The target is an HTH hxlR-type domain-containing protein from Actinomycetota.

Target sequence: MLLGTLSAGAAGFAELGRGAHGISDSVLAERLVELQGAGLITRHVAPGPPVTVTYGLSEAGAALVPVLQQLGAWASAHLGERAK

Starting binder sequence: SAKKIIKKLKKAKGDALKYFDLLIELAKEAKKTDDDEEYNYAAGQLFEMALKAIKDPDFIKNVDKSKDKKKIRKKAYKIQDDMEDLAIRIAKQ

All structures and outcomes described here come from a structural model and have not been verified by experiment.

## Candidate 1: F20L, I54V, E84Y

In this variant, predicted recognition of the target is far poorer than in the starting design. Originally, binder Phe20 in helix 2 rests on target Trp74, while binder Ile54 in helix 3 touches target Gln70, Leu71 and Trp74. Binder Glu84 in helix 5 lies against target Met1, Leu3 and Leu68, hydrogen bonds to the Leu3 backbone and forms a salt bridge with Arg31.

The variant has no reliable placement on the target. Smaller side chains around the tryptophan and the loss of an acid could both contribute. We keep the starting design.

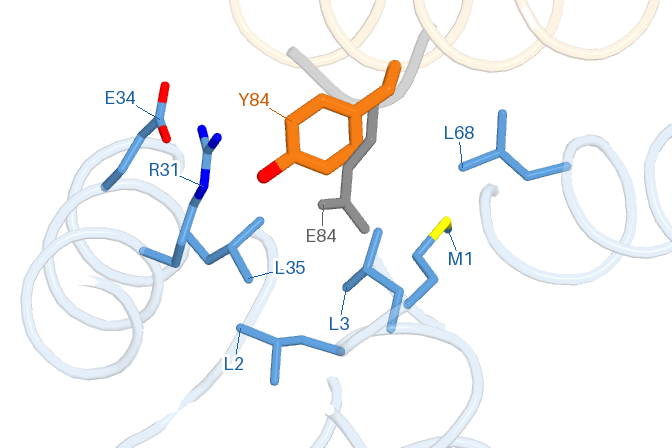
Binder edit E84Y near target Met1, Leu3 and Arg31, with the old side chain gray, the new one orange and target residues blue. Dashes in these pictures mark polar contacts in a single prediction; a bond that most other predictions lack is treated as absent in the text.

## Candidate 2: F59I, R73I

Where F59I and R73I are made, the binder's computed affinity drops. Binder Phe59 in helix 4 originally meets target Trp74, and binder Arg73 in helix 5 leans on target Leu79. Isoleucine offers neither the flat face of a ring nor the reach of arginine, which may matter here, but the modelled complex is too uncertain to say. Neither edit is kept.

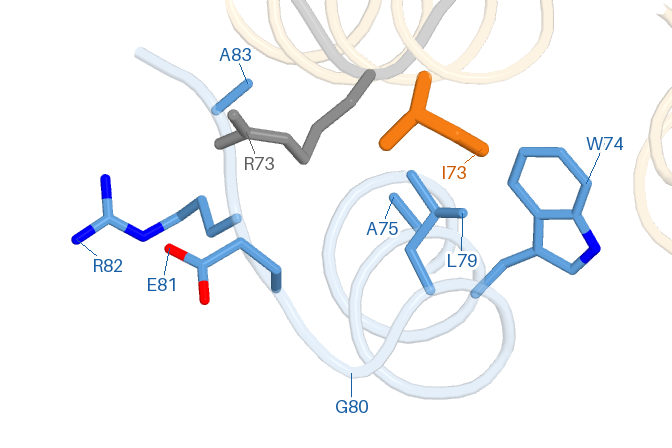
Binder edit R73I with target Leu79, Gly80 and Glu81.

## Candidate 3: I54A, E84N

For the I54A, E84N variant, the interface is predicted to bind much worse. Alanine removes most of the binder side chain that touches target Leu71 and Trp74, and neutral asparagine cannot form a salt bridge with target Arg31. No dependable binding arrangement emerges. As in the first candidate, positions 54 and 84 change together, so their effects remain entangled, and we discard the pair.

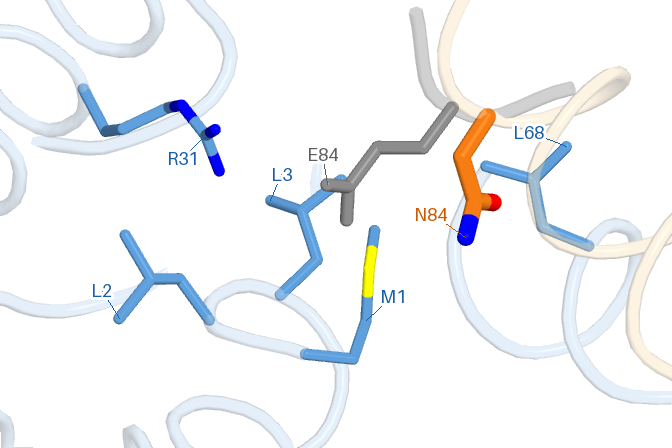
Binder edit E84N with target Met1, Leu3 and Arg31.

## Candidate 4: F59Y, K69R

With F59Y and K69R, the binder is expected to bind less tightly. Both edits look conservative: one adds a hydroxyl to the ring beside target Trp74, and the other keeps the positive charge of binder Lys69, which touches target Leu79 from helix 5. Yet the model cannot position the variant with confidence, leaving the loss unexplained. The starting design stays.

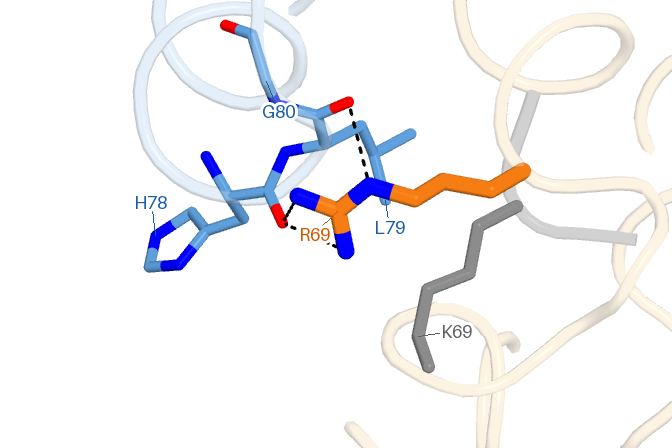
Binder edit K69R with target His78, Leu79 and Gly80.

## Candidate 5: F59E, I60H

In models of the complex, the F59E, I60H variant binds less favorably than the best design so far. Glutamate puts a charge where binder Phe59 met target Trp74, and histidine replaces binder Ile60, which only grazes that tryptophan. The new contacts are uncertain, and we drop both edits. Every replacement of Phe59 has now accompanied a loss, suggesting that a plain aromatic ring suits this spot, although none was tested alone.

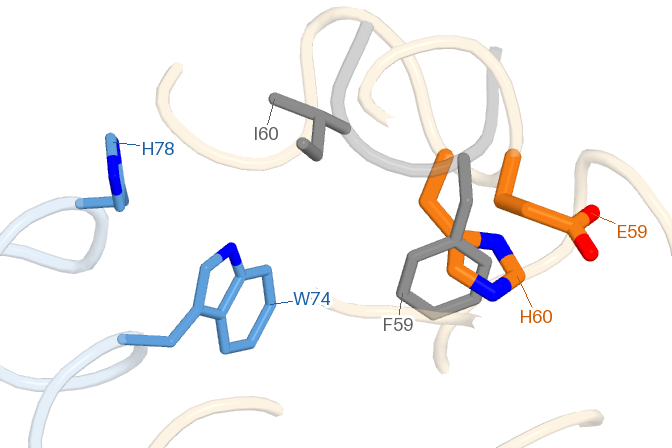
Binder edits F59E and I60H with target Trp74 and His78.

## Candidate 6: I54L, Y77A

In the I54L, Y77A variant, modelled recognition of the target is poorer. Binder Tyr77 in helix 5 originally covers target Gly72, Ala75 and Arg82 and hydrogen bonds to Ser76 and the Gly72 backbone. Alanine has neither its ring nor its hydroxyl, while leucine at binder position 54 shifts the branching beside target Trp74. With no trustworthy structure, we cannot divide the blame. Both edits are set aside.

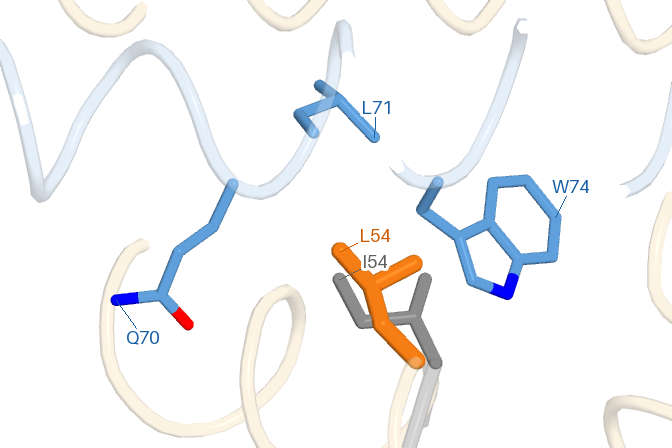
Binder edit I54L with target Gln70, Leu71 and Trp74.

## Candidate 7: I60T

Where I60T is made, predicted affinity is roughly preserved. Isoleucine hardly reached target Trp74, whereas threonine hydrogen bonds to it and touches target His78. Meanwhile, binder Gln80 trades its hydrogen bond to the target's Gly72 backbone for one to the Leu68 backbone, and stops packing against Leu68. A new hydrogen bond need not bring a net gain, and the edit is not adopted.

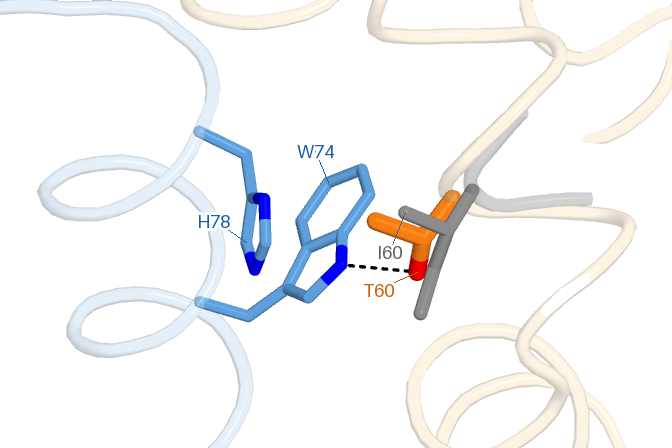
Binder edit I60T with target Trp74 and His78.

## Candidate 8: V63A

For the V63A variant, the computed interface binds about as well as before. Binder Val63 in helix 4 touches target Trp74 and Leu79, and alanine retains only Trp74. Elsewhere, binder Ala50 and Met83 reach target Leu71 as Ala76 leaves it, and binder Lys55 loses its hydrogen bond to target Gln70. Small adjustments appear to absorb the missing bulk. We continue with the starting design.

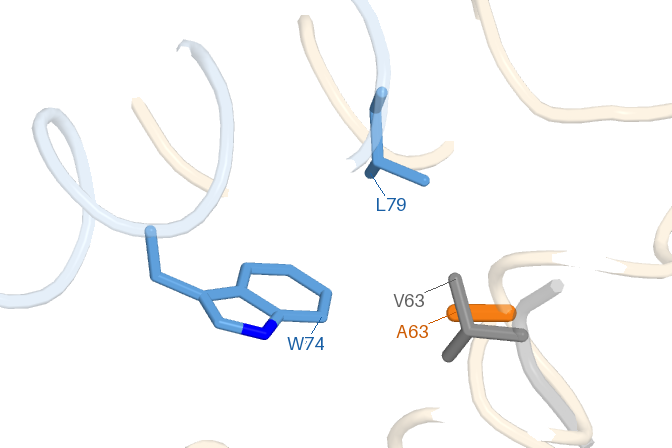
Binder edit V63A with target Trp74 and Leu79.

## Candidate 9: L51F, I88T

With L51F and I88T, the binder is expected to bind more tightly. In helix 3, binder Leu51 touched only target Gln70, while phenylalanine also reaches Val67. In helix 5, binder Thr88 keeps isoleucine's contacts with target Glu34 and Leu35. Binder Asp81 and the Ile54 backbone gain hydrogen bonds to the target's Met1 backbone and Trp74, respectively, although some contacts with target Gln70 and Leu68 disappear.

The ring may cover more nonpolar surface, and threonine may better suit a neighboring acid, but neither edit is isolated. Both are carried forward.

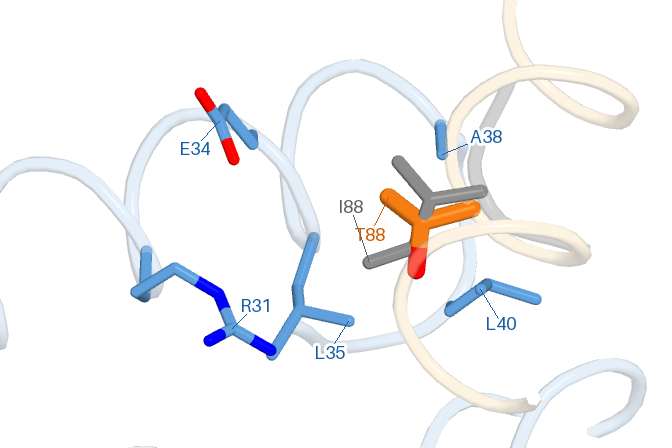
Binder edit I88T with target Glu34, Leu35 and Ala38.

## Candidate 10: V63L, D64S, K69Y

Modelled against the target, this variant binds far less favorably than the best design so far. Binder Leu63 still touches target Trp74 and Leu79, and binder Tyr69 still touches Leu79. Binder Asp64 in helix 4 only brushed target His78, and serine makes no lasting contact. Binder Arg73 even gains a hydrogen bond to the target's Leu79 backbone. These contacts do not explain so large a loss, and all three edits are dropped.

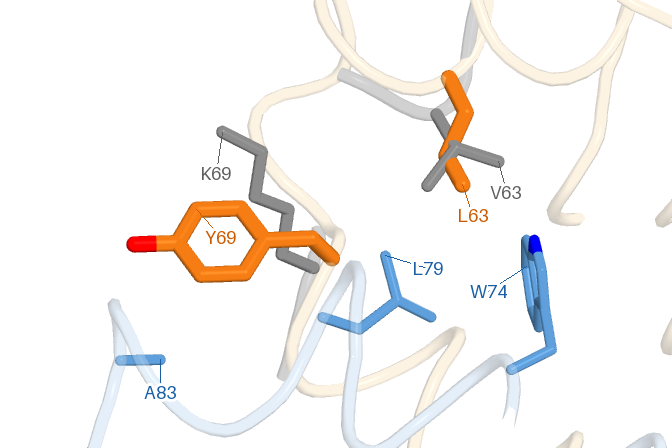
Binder edits V63L and K69Y with target Trp74 and Leu79.

## Candidate 11: I60L, A91F

In the I60L, A91F variant, predicted recognition improves over the best design so far. Binder position 60 touches target His78 with either side chain. Near the end of helix 5, binder Ala91 scarcely reached target Ala38, whereas phenylalanine settles against both Ala38 and the loop residue Leu40. Covering this nonpolar patch is a plausible source of the gain, though the edits were not separated. We keep both.

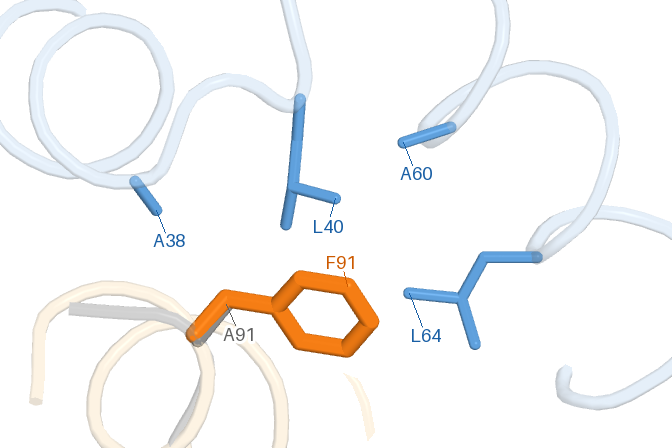
Binder edit A91F with target Ala38, Leu40 and Leu64.

## Candidate 12: F51Y, I54M

Where F51Y and I54M are made, computed affinity falls sharply. Tyrosine adds a polar hydroxyl to the binder ring that meets target Val67 and Gln70. Methionine puts a longer, more flexible chain where binder Ile54 fits against target Gln70, Leu71 and Trp74. Either could disturb the seating of helix 3, but the model finds no convincing arrangement to inspect. Neither is retained.

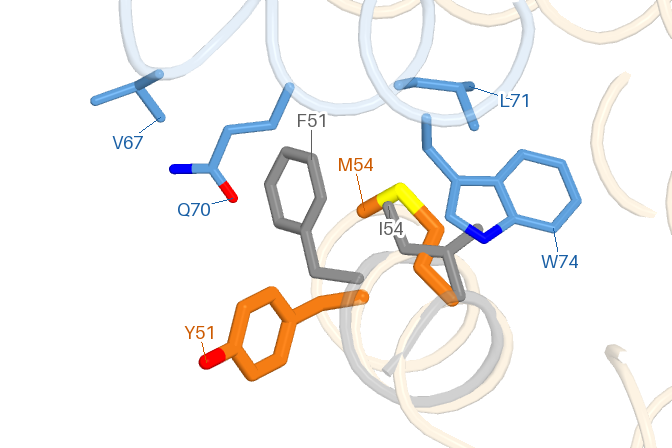
Binder edits I54M and F51Y with target Val67, Gln70, Leu71 and Trp74.

## Candidate 13: F51M, I54Q, Q80M

For this variant, the interface is predicted to bind far worse. Binder Met51 loses target Val67. Binder Gln54 brings a polar amide against target Leu71 and Trp74, and loses both the Gln70 contact and the backbone hydrogen bond to Trp74. In helix 5, binder Met80 keeps target Met1 and packs against Leu71 and Gly72, but gives up glutamine's Leu68 contact and hydrogen bond to the Gly72 backbone.

Every replacement of Ile54 has come with a loss, so its shape may matter, though other edits were always present. We discard this set.

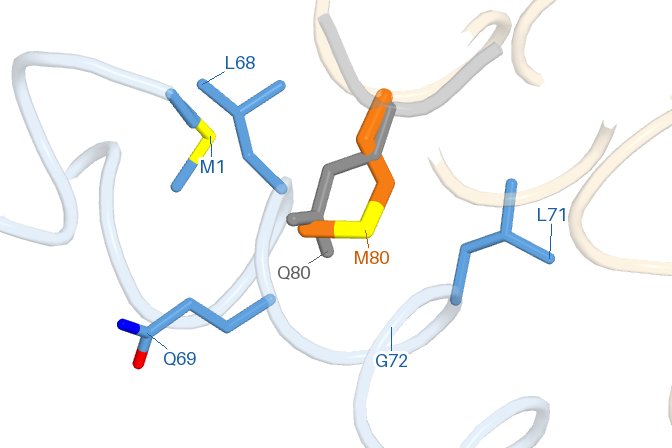
Binder edit Q80M with target Met1, Leu68, Leu71 and Gly72.

## Candidate 14: L60I, A76F

With L60I and A76F, the binder is expected to bind much less tightly, and its placement becomes uncertain. Position 60, beside target His78, merely returns to the isoleucine that earlier designs accommodated. Suspicion therefore falls on helix 5, where the small binder Ala76 sits against target Leu71 and may leave no room for a ring. The best design so far is unchanged.

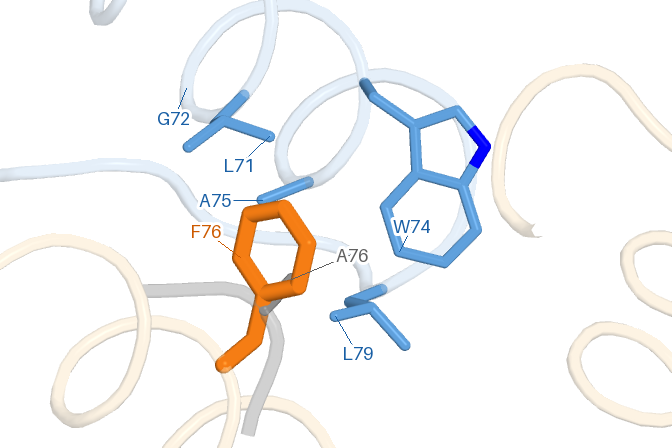
Binder edit A76F with target Leu71, Trp74 and Ala75.

## Candidate 15: L60T, R73K, K92A

In the modelled complex, this variant binds more favorably than the best design so far. Binder Thr60 keeps the contact with target His78 and hydrogen bonds to Trp74, while the binder's Ile54 backbone loses its bond to that tryptophan. Binder Lys73 keeps target Leu79 and exchanges arginine's Gly80 contact for a hydrogen bond to the Glu81 backbone. Binder Ala92, at the end of helix 5, retains target Ala38 but loses lysine's Gly37 contact and salt bridge with Glu34.

That salt bridge appears dispensable here. Threonine at position 60 was neutral on its own in the starting design, and we cannot assign the gain to one edit. All three are carried forward.

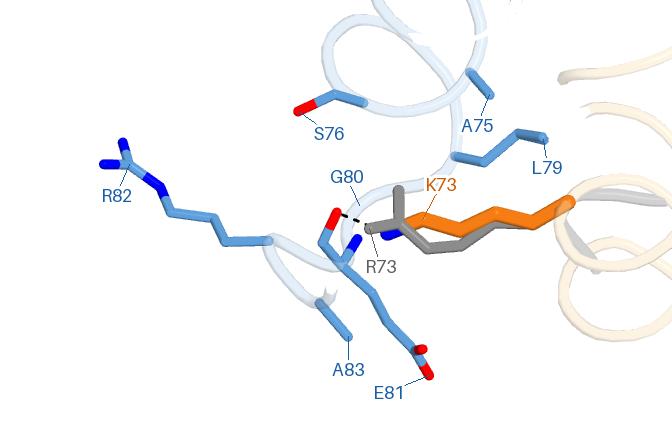
Binder edit R73K with target Leu79, Gly80 and Glu81.

## Candidate 16: T88M, A92W

In the T88M, A92W variant, computed recognition is far poorer than in the best design so far. Binder Met88 touches target Glu34 and Leu35, just as threonine does. Binder Trp92 keeps target Ala38, adds Gly37 and hydrogen bonds to the Glu34 backbone. The added contacts do not account for the loss, though the extra bulk may fit poorly against this target helix. We keep neither edit.

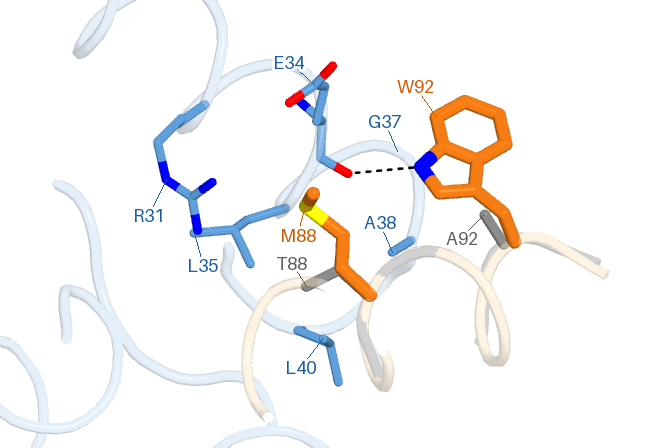
Binder edits T88M and A92W with target Glu34, Leu35, Gly37 and Ala38.

## Candidate 17: Q80L

Where Q80L is made, predicted affinity climbs. Leucine keeps the binder's contacts with target Met1 and Leu68 and adds Leu71, while giving up glutamine's hydrogen bond to the Gly72 backbone. Elsewhere, binder Asp64 gains a hydrogen bond to target His78, binder Tyr77 shifts a hydrogen bond from the target's Gly72 backbone to that of Ser76, and binder Ala76 leaves target Leu71.

This single edit earns the credit, probably because leucine fits its nonpolar surroundings better than an amide does. Methionine here accompanied a large loss, but alongside edits at positions 51 and 54, so we cannot generalize to other hydrophobic residues. Q80L is kept.

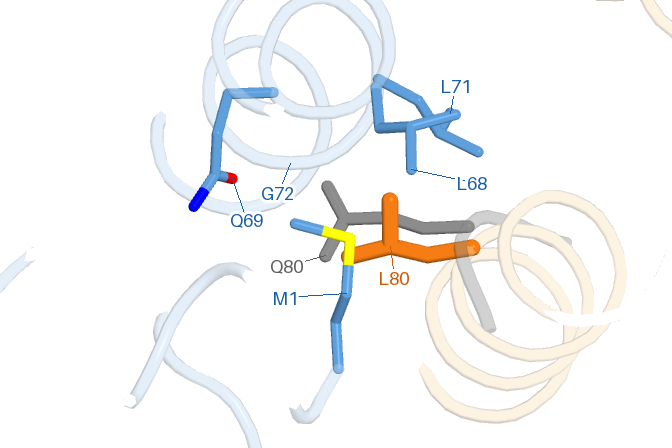
Binder edit Q80L with target Met1, Leu68, Leu71 and Gly72.

## The resulting design

Candidate 17 is the best overall, combining L51F, I60T, R73K, Q80L, I88T, A91F and K92A. It is predicted to bind far better than the starting design, with a confidently modelled interface.

Final binder sequence: SAKKIIKKLKKAKGDALKYFDLLIELAKEAKKTDDDEEYNYAAGQLFEMAFKAIKDPDFTKNVDKSKDKKKIKKKAYKILDDMEDLATRIFAQ

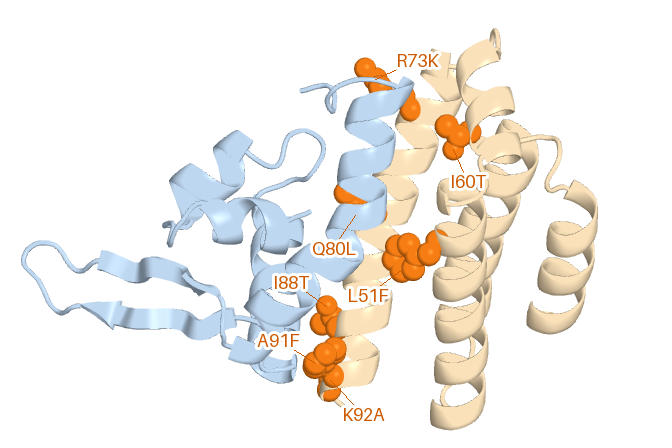
The whole final complex, with the target pale blue, the binder pale orange and side chains that differ from the start as orange spheres.

## What the target wants

The predictions favor nonpolar coverage of the target helix running from Leu64 to Leu79. Binder Phe20, Ile54, Phe59 and Val63 surround target Trp74, and binder Phe51 meets target Val67 and Gln70. Binder Ile79, Leu80 and Met83 cover target Leu71, with the latter two also reaching Leu68. Leucine at position 80 has the most direct support. Farther along, the favored design places a ring at binder position 91 against target Leu40, flanked by compact Thr88 and Ala92.

Polar groups complete the predicted interface. Binder Thr60 and Asp64 hydrogen bond to target Trp74 and His78, while binder Lys73 and Tyr77 engage the target backbone between Ser76 and Glu81. Binder Asp81 and Glu84 hydrogen bond to the backbone of the target's N-terminus, and binder Asp81 and Asp85 pair with target Arg82 and Arg31, respectively.

The predictions discourage replacing binder Ile54, Phe59 or Glu84, stripping away Tyr77, or adding bulk at positions 63, 69, 76, 88 and 92. These cautions come from combined edits, so each is provisional. They also give no reason to pursue extra contacts for their own sake: a snug nonpolar fit can be worth more than the hydrogen bond it replaces.